User: The target is a DUF4878 domain-containing protein from Blautia sp. AM47-4.

Target sequence: MCVIVAVVLLVYTLGGRSYKKTIDTFVTSQFAVDAQSIVELLPEKVVDKALEETGYSKTELVDEANDSLKKQVDSLDQSLGDDWKLSYKMTNVEDVTDDDLDDLKSNYEDINVKVSAAKTVEVEFTLKGDETEVSNSLEISVIKVDRSWYLDLYTMGNLF

Starting minibinder: SNDPLQNLQLNTALFFGVLLFLLRVKEEIDEEDQEEFREALRRILDAMFREDIEELRRIVEEVKSEKYKPLFRELVEKYFKIIERR

This is the structural model for those sequences.
Amino acid sequence: MCVIVAVVLLVYTLGGRSYKKTIDTFVTSQFAVDAQSIVELLPEKVVDKALEETGYSKTELVDEANDSLKKQVDSLDQSLGDDWKLSYKMTNVEDVTDDDLDDLKSNYEDINVKVSAAKTVEVEFTLKGDETEVSNSLEISVIKVDRSWYLDLYTMGNLF
Amino acid sequence: SNDPLQNLQLNTALFFGVLLFLLRVKEEIDEEDQEEFREALRRILDAMFREDIEELRRIVEEVKSEKYKPLFRELVEKYFKIIERR
């Protein structure tokens, strides 16, 4: 293996997941019925702590989430035809201010997750079928833990 | 609703809302209560997807545990606030 390839592989193994990759995985995995990839966008300690109270395994969580996603994709297939296509774009990216970040850090410190940065990303996504097209926007909140970006469960769970 | 994208977004919002709810539960669920808790939760999620308001109220009323009933009530009330924004 040549030195250049070895250096590239080392850089990729030392790098973390970018916030753009986290957004891409979140958007695409919902329509691919891939809840495993979505759960992996949460810090492991967050998932472990959430499941501690229920006796749910991660496998059971993923299976239930996939069942829900499958029902929704089936509904999309019925409404748009089974050949619809997803596209999306990030329409706004904002850094979370230092004051709001301090509040987030406090929430995550209670579960031993050290947050160093956070962003709010507005995403517009479109599903295009043969006869119809639907679009909507979503705010996705992300946090940086170590070298990787994750979904911000505290913010996203309170959007309701 | 007949908007398929809205239905997907609603279920995503419910998924993260449920996870946050689980994260904030202060006590471990006793082993004997786990099945009741999980069953109530699954029924709530299904009723939320169907927008069945009467079923949501009934599920919360049927919870016998004084420990868990207020928690499920809070979750369902958050859902009601979401659908009012529509």

All structures and binding effects here are computed, not measured.

How does Leu5Gln/Leu8Met/Ala13Phe fare? In the binder's first helix, Leu5 rests on target Phe31, Phe125 and Val134, Leu8 meets Phe31 and Gln72, and Ala13 grazes Phe160.

Model: The calculation disfavors it, so the starting sequence remains the working design. No reliable pose emerges. Polar glutamine may suit Leu5's greasy surroundings poorly, though any of the substitutions could be responsible.

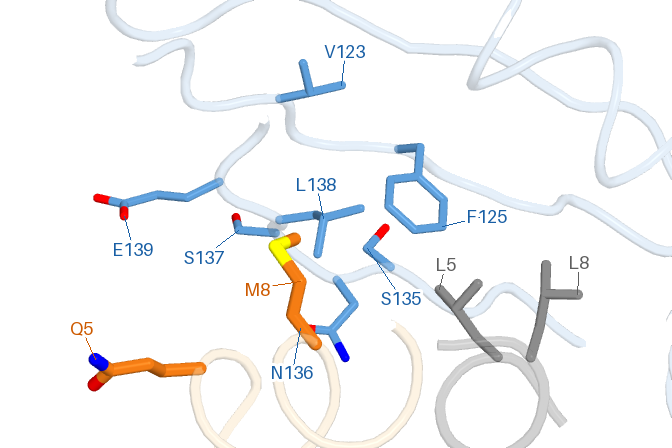
Leu5Gln/Leu8Met overlaid on the earlier pose near target Phe125 and Asn136, with old side chains gray, new ones orange and target residues blue. Only one of the repeated predictions is pictured each time, with dashes for its possible hydrogen bonds; the text follows the consensus of the predictions, so the two can differ.

User: What about Leu8Tyr/Phe16Tyr/Leu19Phe? Further along that helix, Phe16 sits among target Phe26, Leu42, Leu151, Leu153 and Met156, while Leu19 touches Leu61 and Leu153.

Model: This candidate is strongly disfavored and set aside. Its placement is uncertain, but larger rings could crowd the interface, and tyrosine at 16 would bring a hydroxyl into a nonpolar pocket.

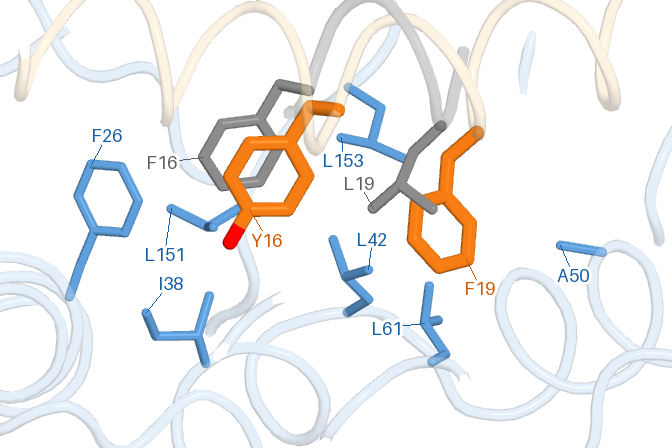
Phe16Tyr/Leu19Phe with target Phe26, Leu42, Leu61 and Leu153.

User: And Gly17Ser? The binder's glycine only brushes target Gly157 and Phe160.

Model: The calculation is indifferent, so glycine stays. Serine hydrogen-bonds to the backbone of target Gly157, but binder Gln9 and Asn11 lose some packing, perhaps offsetting the gain.

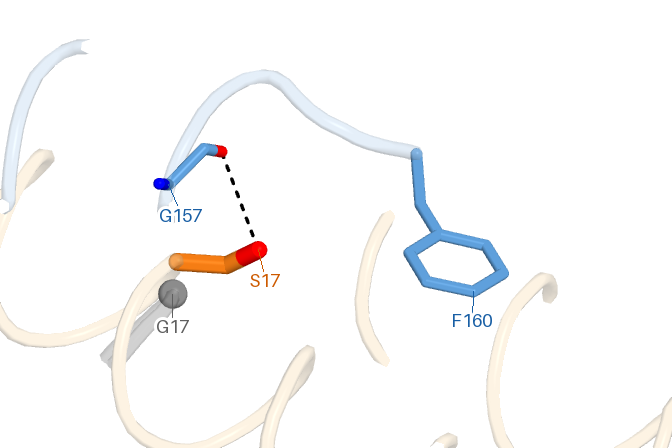
Gly17Ser beside target Gly157 and Phe160.

User: Next is Thr12His/Phe16Met/Leu19Trp. Binder Thr12 packs against target Phe26 and hydrogen-bonds to Gln30, while Phe16 and Leu19 both touch the target's Leu153.

Model: It is disfavored and dropped, with no dependable pose to inspect. Histidine and tryptophan may be too bulky for this closely packed face of the helix.

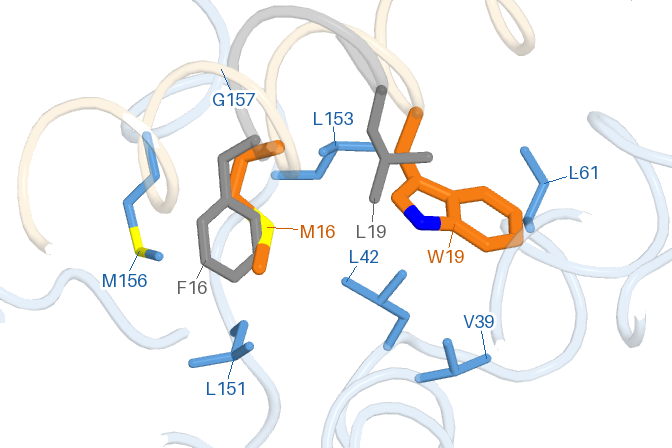
Phe16Met/Leu19Trp among target Leu42, Leu61, Leu153 and Met156.

User: What does Leu41Phe do? Leu41, in the binder's second helix, has no lasting contact with the target.

Model: The calculation strongly favors it, and it becomes the working design. Phe41 packs against Tyr56 in a target loop, and binder Glu51 gains a salt bridge to target Lys71. The broad ring probably reaches an aromatic partner that leucine could not, adding an anchor outside the first helix.

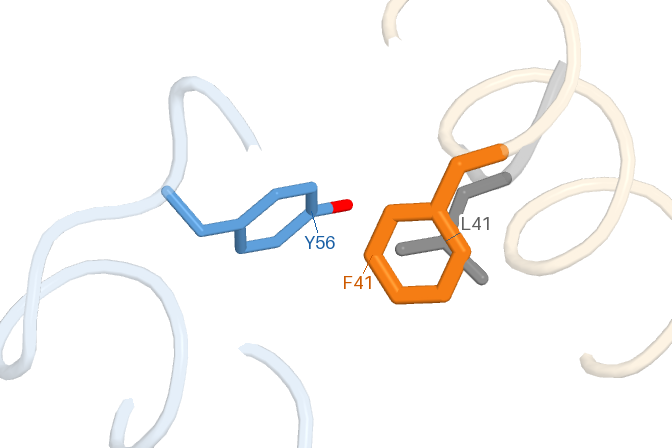
Leu41Phe beside target Tyr56, with the old binder overlaid on the new pose.

User: How about Leu8Lys/Arg85Glu/Arg86Trp? Leu8 now touches target Gln30, Phe31 and Gln72. At the binder's far end, Arg85 lies on target Phe160 and Arg86 skims Gln72.

Model: These substitutions are heavily disfavored and none is kept. The model cannot place the binder with confidence. Burying lysine's charge beside target Phe31 is one plausible cost, though the terminal changes may also matter.

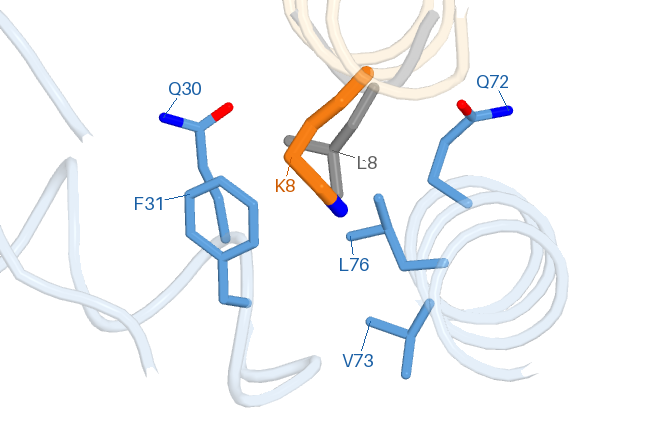
Leu8Lys near target Gln30, Phe31 and Gln72.

User: Consider Leu8Ile/Asn11Trp/Glu51Asn/Arg85Lys. Besides the same Leu8 and Arg85, this replaces Asn11, which hydrogen-bonds to target Ser68 and touches Gln72, and Glu51, which pairs with target Lys71.

Model: The calculation disfavors the set, leaving the working design unchanged. Ile8 reaches target Val73 and Leu76, and Trp11 spreads across Ile38, Ala65 and Leu69 while still bonding to Ser68. However, the salt bridge disappears, Lys85 makes no stable contact, and binder Phe49 loses its hold on target Asp67 and Lys71. Those losses may outweigh the added packing.

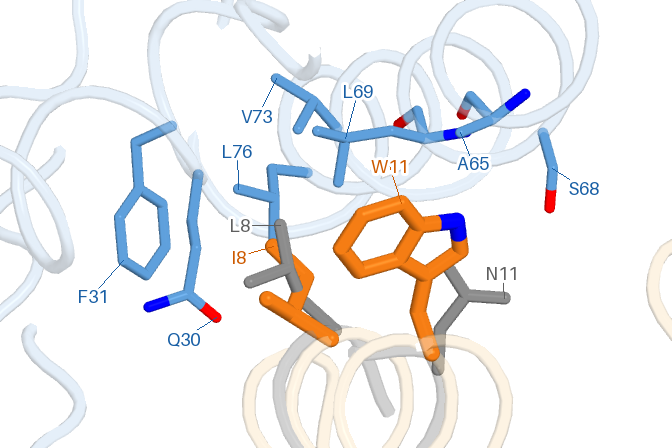
Leu8Ile/Asn11Trp with target Phe31, Ser68, Leu69 and Leu76.

User: And Leu8Ile alone, at that spot against target Gln30, Phe31 and Gln72?

Model: It is strongly disfavored, so leucine stays. Ile8 keeps target Phe31 and Gln72 but loses Gln30, while binder Leu5 slips off Phe31 and Gln9 stops packing on Phe125 and Asn136. Isoleucine branches closer to the backbone, which may shift how the helix sits among these particular neighbors.

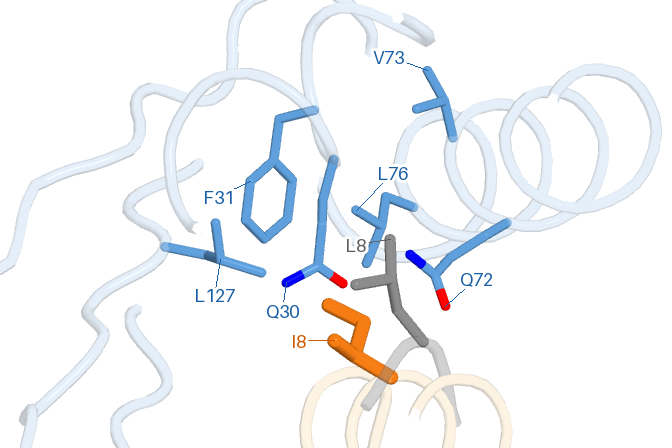
Leu8Ile near target Gln30, Phe31 and Gln72.

User: What happens with Gln6Asn/Phe16Met/Arg42Lys? Gln6 grazes target Asn136, and Phe16 fills its pocket, which now includes Ile38. Arg42, in the binder's second helix, packs on target Tyr56, bonds to the Gly55 backbone and forms a salt bridge with Glu60.

Model: The candidate is disfavored by a wide margin and discarded. Asn6 still grazes Asn136, Met16 loses target Ile38 and Leu42, and Lys42 retains only Tyr56. Lysine preserves the charge but lacks arginine's forked tip, which may be needed to bridge both polar partners. A less fully occupied pocket could also contribute.

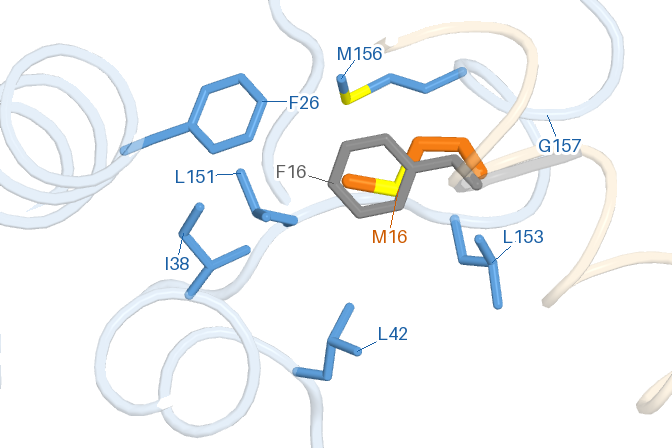
Phe16Met among target Phe26, Ile38, Leu42 and Met156.

User: What of Lys26Arg? This lysine in the binder's first helix has no consistent partner on the target.

Model: The calculation disfavors it, and lysine remains. Arg26 packs against target Lys49. Bringing like charges together might be costly, but the contacts offer no firm explanation.

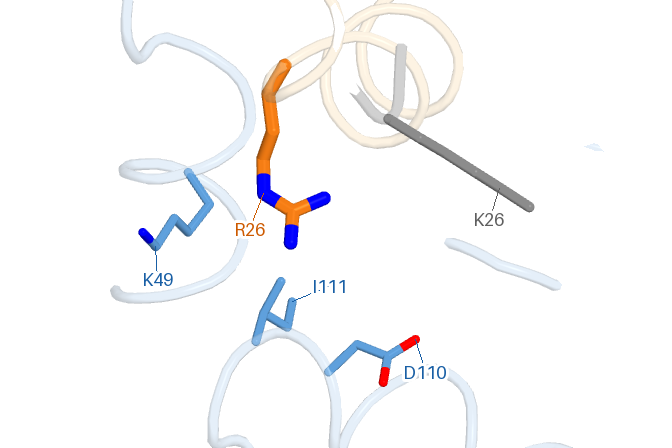
Lys26Arg near target Lys49 and Asp110, with the old binder overlaid on the new pose.

User: Then Leu5Ile/Gln6Ala/Arg24Asp? Leu5 lies between target Phe31 and the strands bearing Phe125 and Val134, Gln6 brushes Asn136, and Arg24 hydrogen-bonds to Asn158.

Model: This one is strongly disfavored and not carried forward. Ile5 gains target Leu127 but loses Phe31, Val134 and Ser135. Ala6 has no steady contact, and the short Asp24 merely grazes Tyr154, without the bond to Asn158. Both ends of the first helix probably lose some grip.

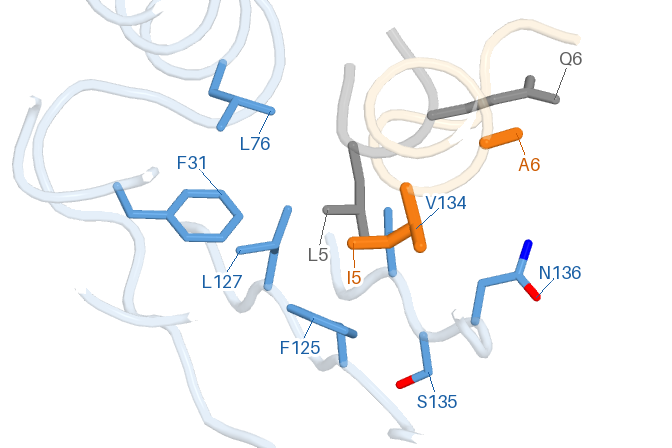
Leu5Ile/Gln6Ala near target Phe31, Phe125, Leu127 and Asn136.

User: How does Asn11Asp/Leu45Val/Glu51Arg compare? Asn11 bonds to target Ser68 and touches Gln72, Leu45 rests on Tyr56, and Glu51, in a binder loop, pairs with Lys71.

Model: It is favored by the calculation and becomes the working design. Asp11 keeps the Ser68 bond and packs against target Leu69, Val45 still touches Tyr56, and Arg51 only skims Ser68 and Gln72. Binder Leu8 also gains target Leu69, so closer seating against that target helix may explain the improvement. The salt bridge is apparently dispensable here.

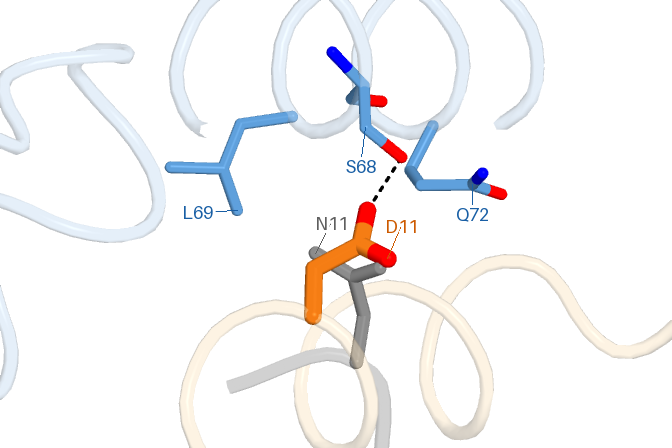
Asn11Asp with target Ser68, Leu69 and Gln72.

User: And Leu14Ile/Asp33Ser/Arg38Gln? Leu14 lightly touches target Leu159, and Asp33 sits in a binder loop without a steady partner. Arg38 lies on target Thr54 and Gly55 and bonds to the Glu53 backbone.

Model: The calculation favors this set, and the working design takes it on. Ile14 packs on target Phe160, Ser33 stays free, and Gln38 keeps the packing without the bond. Binder Gln34 now bonds to the Glu53 backbone instead, and Lys26 to that of target Lys49. These bonds and the new nonpolar contact may all help, but no substitution can be singled out.

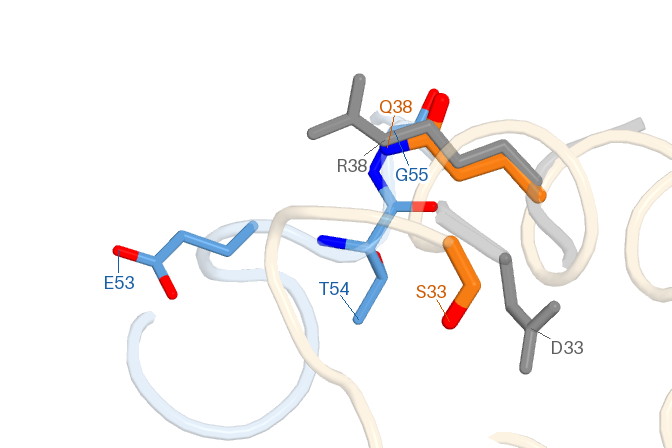
Asp33Ser/Arg38Gln near target Glu53, Thr54 and Gly55.

User: What about Leu19Met/Phe49Thr/Leu75Arg/Arg85Lys? Leu19 meets target Leu51, Leu61 and Leu153, and Phe49 covers Glu64, Ala65 and Ser68. In the binder's fourth helix, Leu75 touches target Phe160, while Arg85 now lacks a stable contact.

Model: It is sharply disfavored, and the working design stands. No trustworthy pose results. Removing the Phe49 ring and putting a charge at 75 could each cost nonpolar packing, and flexible methionine may fit less snugly at 19.

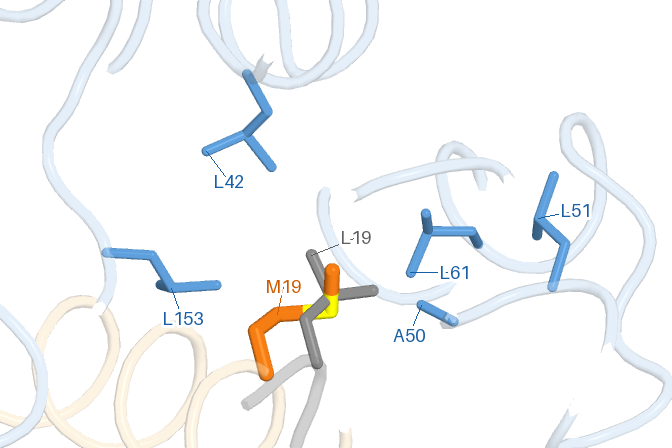
Leu19Met among target Leu51, Leu61 and Leu153.

User: Now Leu8Ile/Thr12Val/Phe15Ile/Ile82Lys. Leu8 touches target Gln30, Phe31, Leu69 and Gln72, and Thr12 touches Gln30. Phe15 spans Ile38, Val39, Leu61, Val62 and Ala65, while Ile82 rests on Leu159 and Phe160.

Model: The combination is favored and becomes the working design. Ile8 keeps leucine's partners and adds target Leu76, Val12 gains Phe26, and Ile15 retains only Ala65. Lys82 stays on Phe160 and hydrogen-bonds to the Leu159 backbone. Since Leu8Ile alone was strongly disfavored in an earlier design, its effect may depend on its neighbors. A smaller residue at 15 and a nonpolar one at 12 could let the helix settle differently.

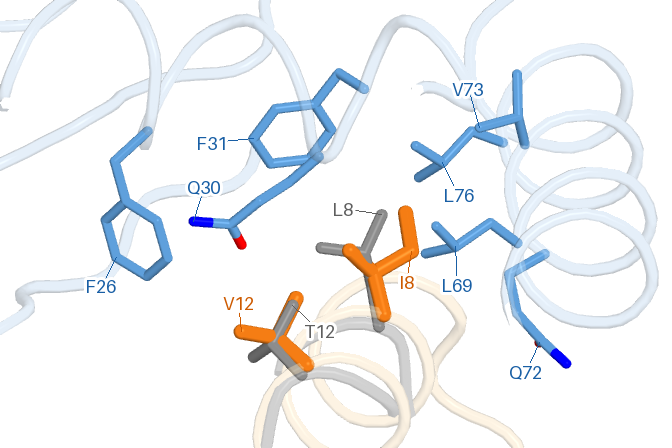
Leu8Ile/Thr12Val with target Phe26, Gln30, Phe31 and Leu76.

User: How does Val12Ile/Ile15Leu/Gln38Arg/Asp46Glu do? Val12 touches target Phe26 and Gln30, Ile15 meets Ala65, Gln38 lies on Thr54 and Gly55, and Asp46 sits near the like-charged Glu64.

Model: The calculation finds little difference, so nothing is adopted. Ile12 keeps the same partners, Leu15 switches to target Val39 and Leu61, and Arg38 regains the Glu53 backbone bond. Glu46 still faces Glu64. Binder Asn7 and Gln9 lose hydrogen bonds, so gains and losses may cancel.

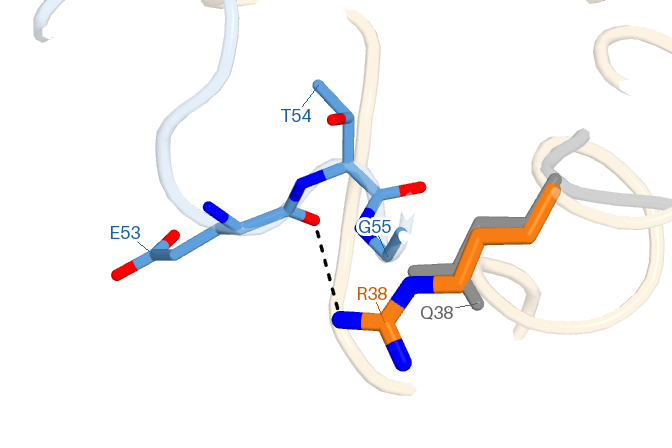
Gln38Arg beside target Glu53, Thr54 and Gly55.

User: And Phe16Leu/Gln38Arg/Ile59Val? Phe16 occupies its nonpolar pocket, Gln38 rests on target Thr54 and Gly55, and Ile59, in the binder's third helix, has no regular target contact.

Model: It is neither favored nor disfavored, and the working design is retained. Leu16 loses target Phe26 and Ile38 but holds Leu42, Leu151, Leu153 and Met156. Arg38 again bonds to the Glu53 backbone, and Val59 makes no stable contact. The pocket seems to accept leucine, at least in this combination.

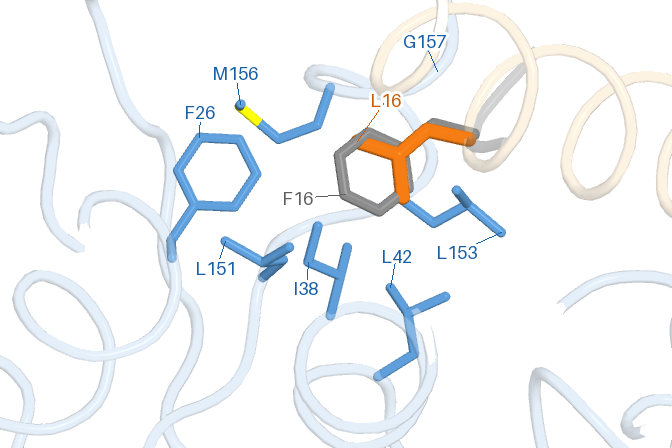
Phe16Leu among target Phe26, Leu42, Leu151 and Leu153.

User: Which design is best overall, and what does this target want?

Model: The best is the one that acquired Leu8Ile/Thr12Val/Phe15Ile/Ile82Lys, on top of Leu41Phe, Asn11Asp/Leu45Val/Glu51Arg and Leu14Ile/Asp33Ser/Arg38Gln. The calculation strongly favors it over the start and models its interface confidently.

Its sequence: SNDPLQNIQLDVAIIFGVLLFLLRVKEEIDEESQEEFQEAFRRIVDAMFRRDIEELRRIVEEVKSEKYKPLFRELVEKYFKKIERR

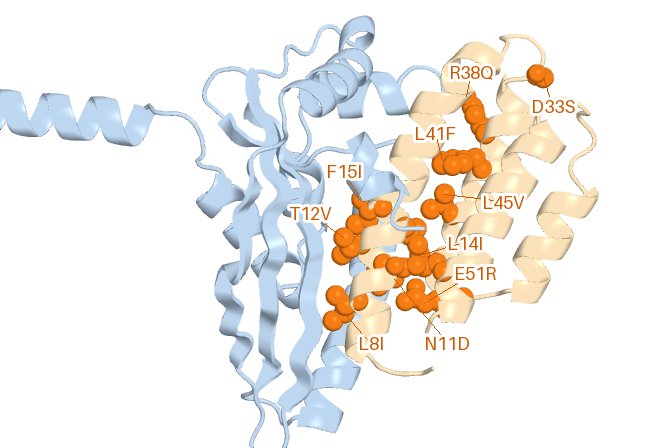
The whole final complex, with the target pale blue, the binder pale orange and side chains that differ from the start as orange spheres.

The predictions favor a first helix with a mostly aliphatic face. Binder Leu5, Ile8 and Val12 cover the region around target Phe31 and Phe26, phenylalanine or perhaps leucine at 16 fills the nonpolar pocket, and Leu19, Leu20 and Leu23 pack around target Leu153 and Tyr154.

In the second helix, the clearest predicted gain is Phe41 against target Tyr56, supported by Arg42 reaching Gly55 and Glu60. Binder Phe49 covers the target helix around Ala65, while Ile14, Leu75, Tyr79 and Lys82 gather around target Phe160. At the edges, the predictions favor hydrogen-bonding side chains: binder Asp11 to target Ser68, Arg24 to Asn158, and Lys26 and Gln34 to the target's backbone.

Arginine at binder position 26 is disfavored on its own. Polar or charged residues at 5 and 8, larger rings at 16 and 19, and replacements of Arg24, Arg42 or Phe49 also look best avoided, although that evidence comes from combined substitutions. Even a swap as mild as leucine to isoleucine needs judging alongside its neighbors.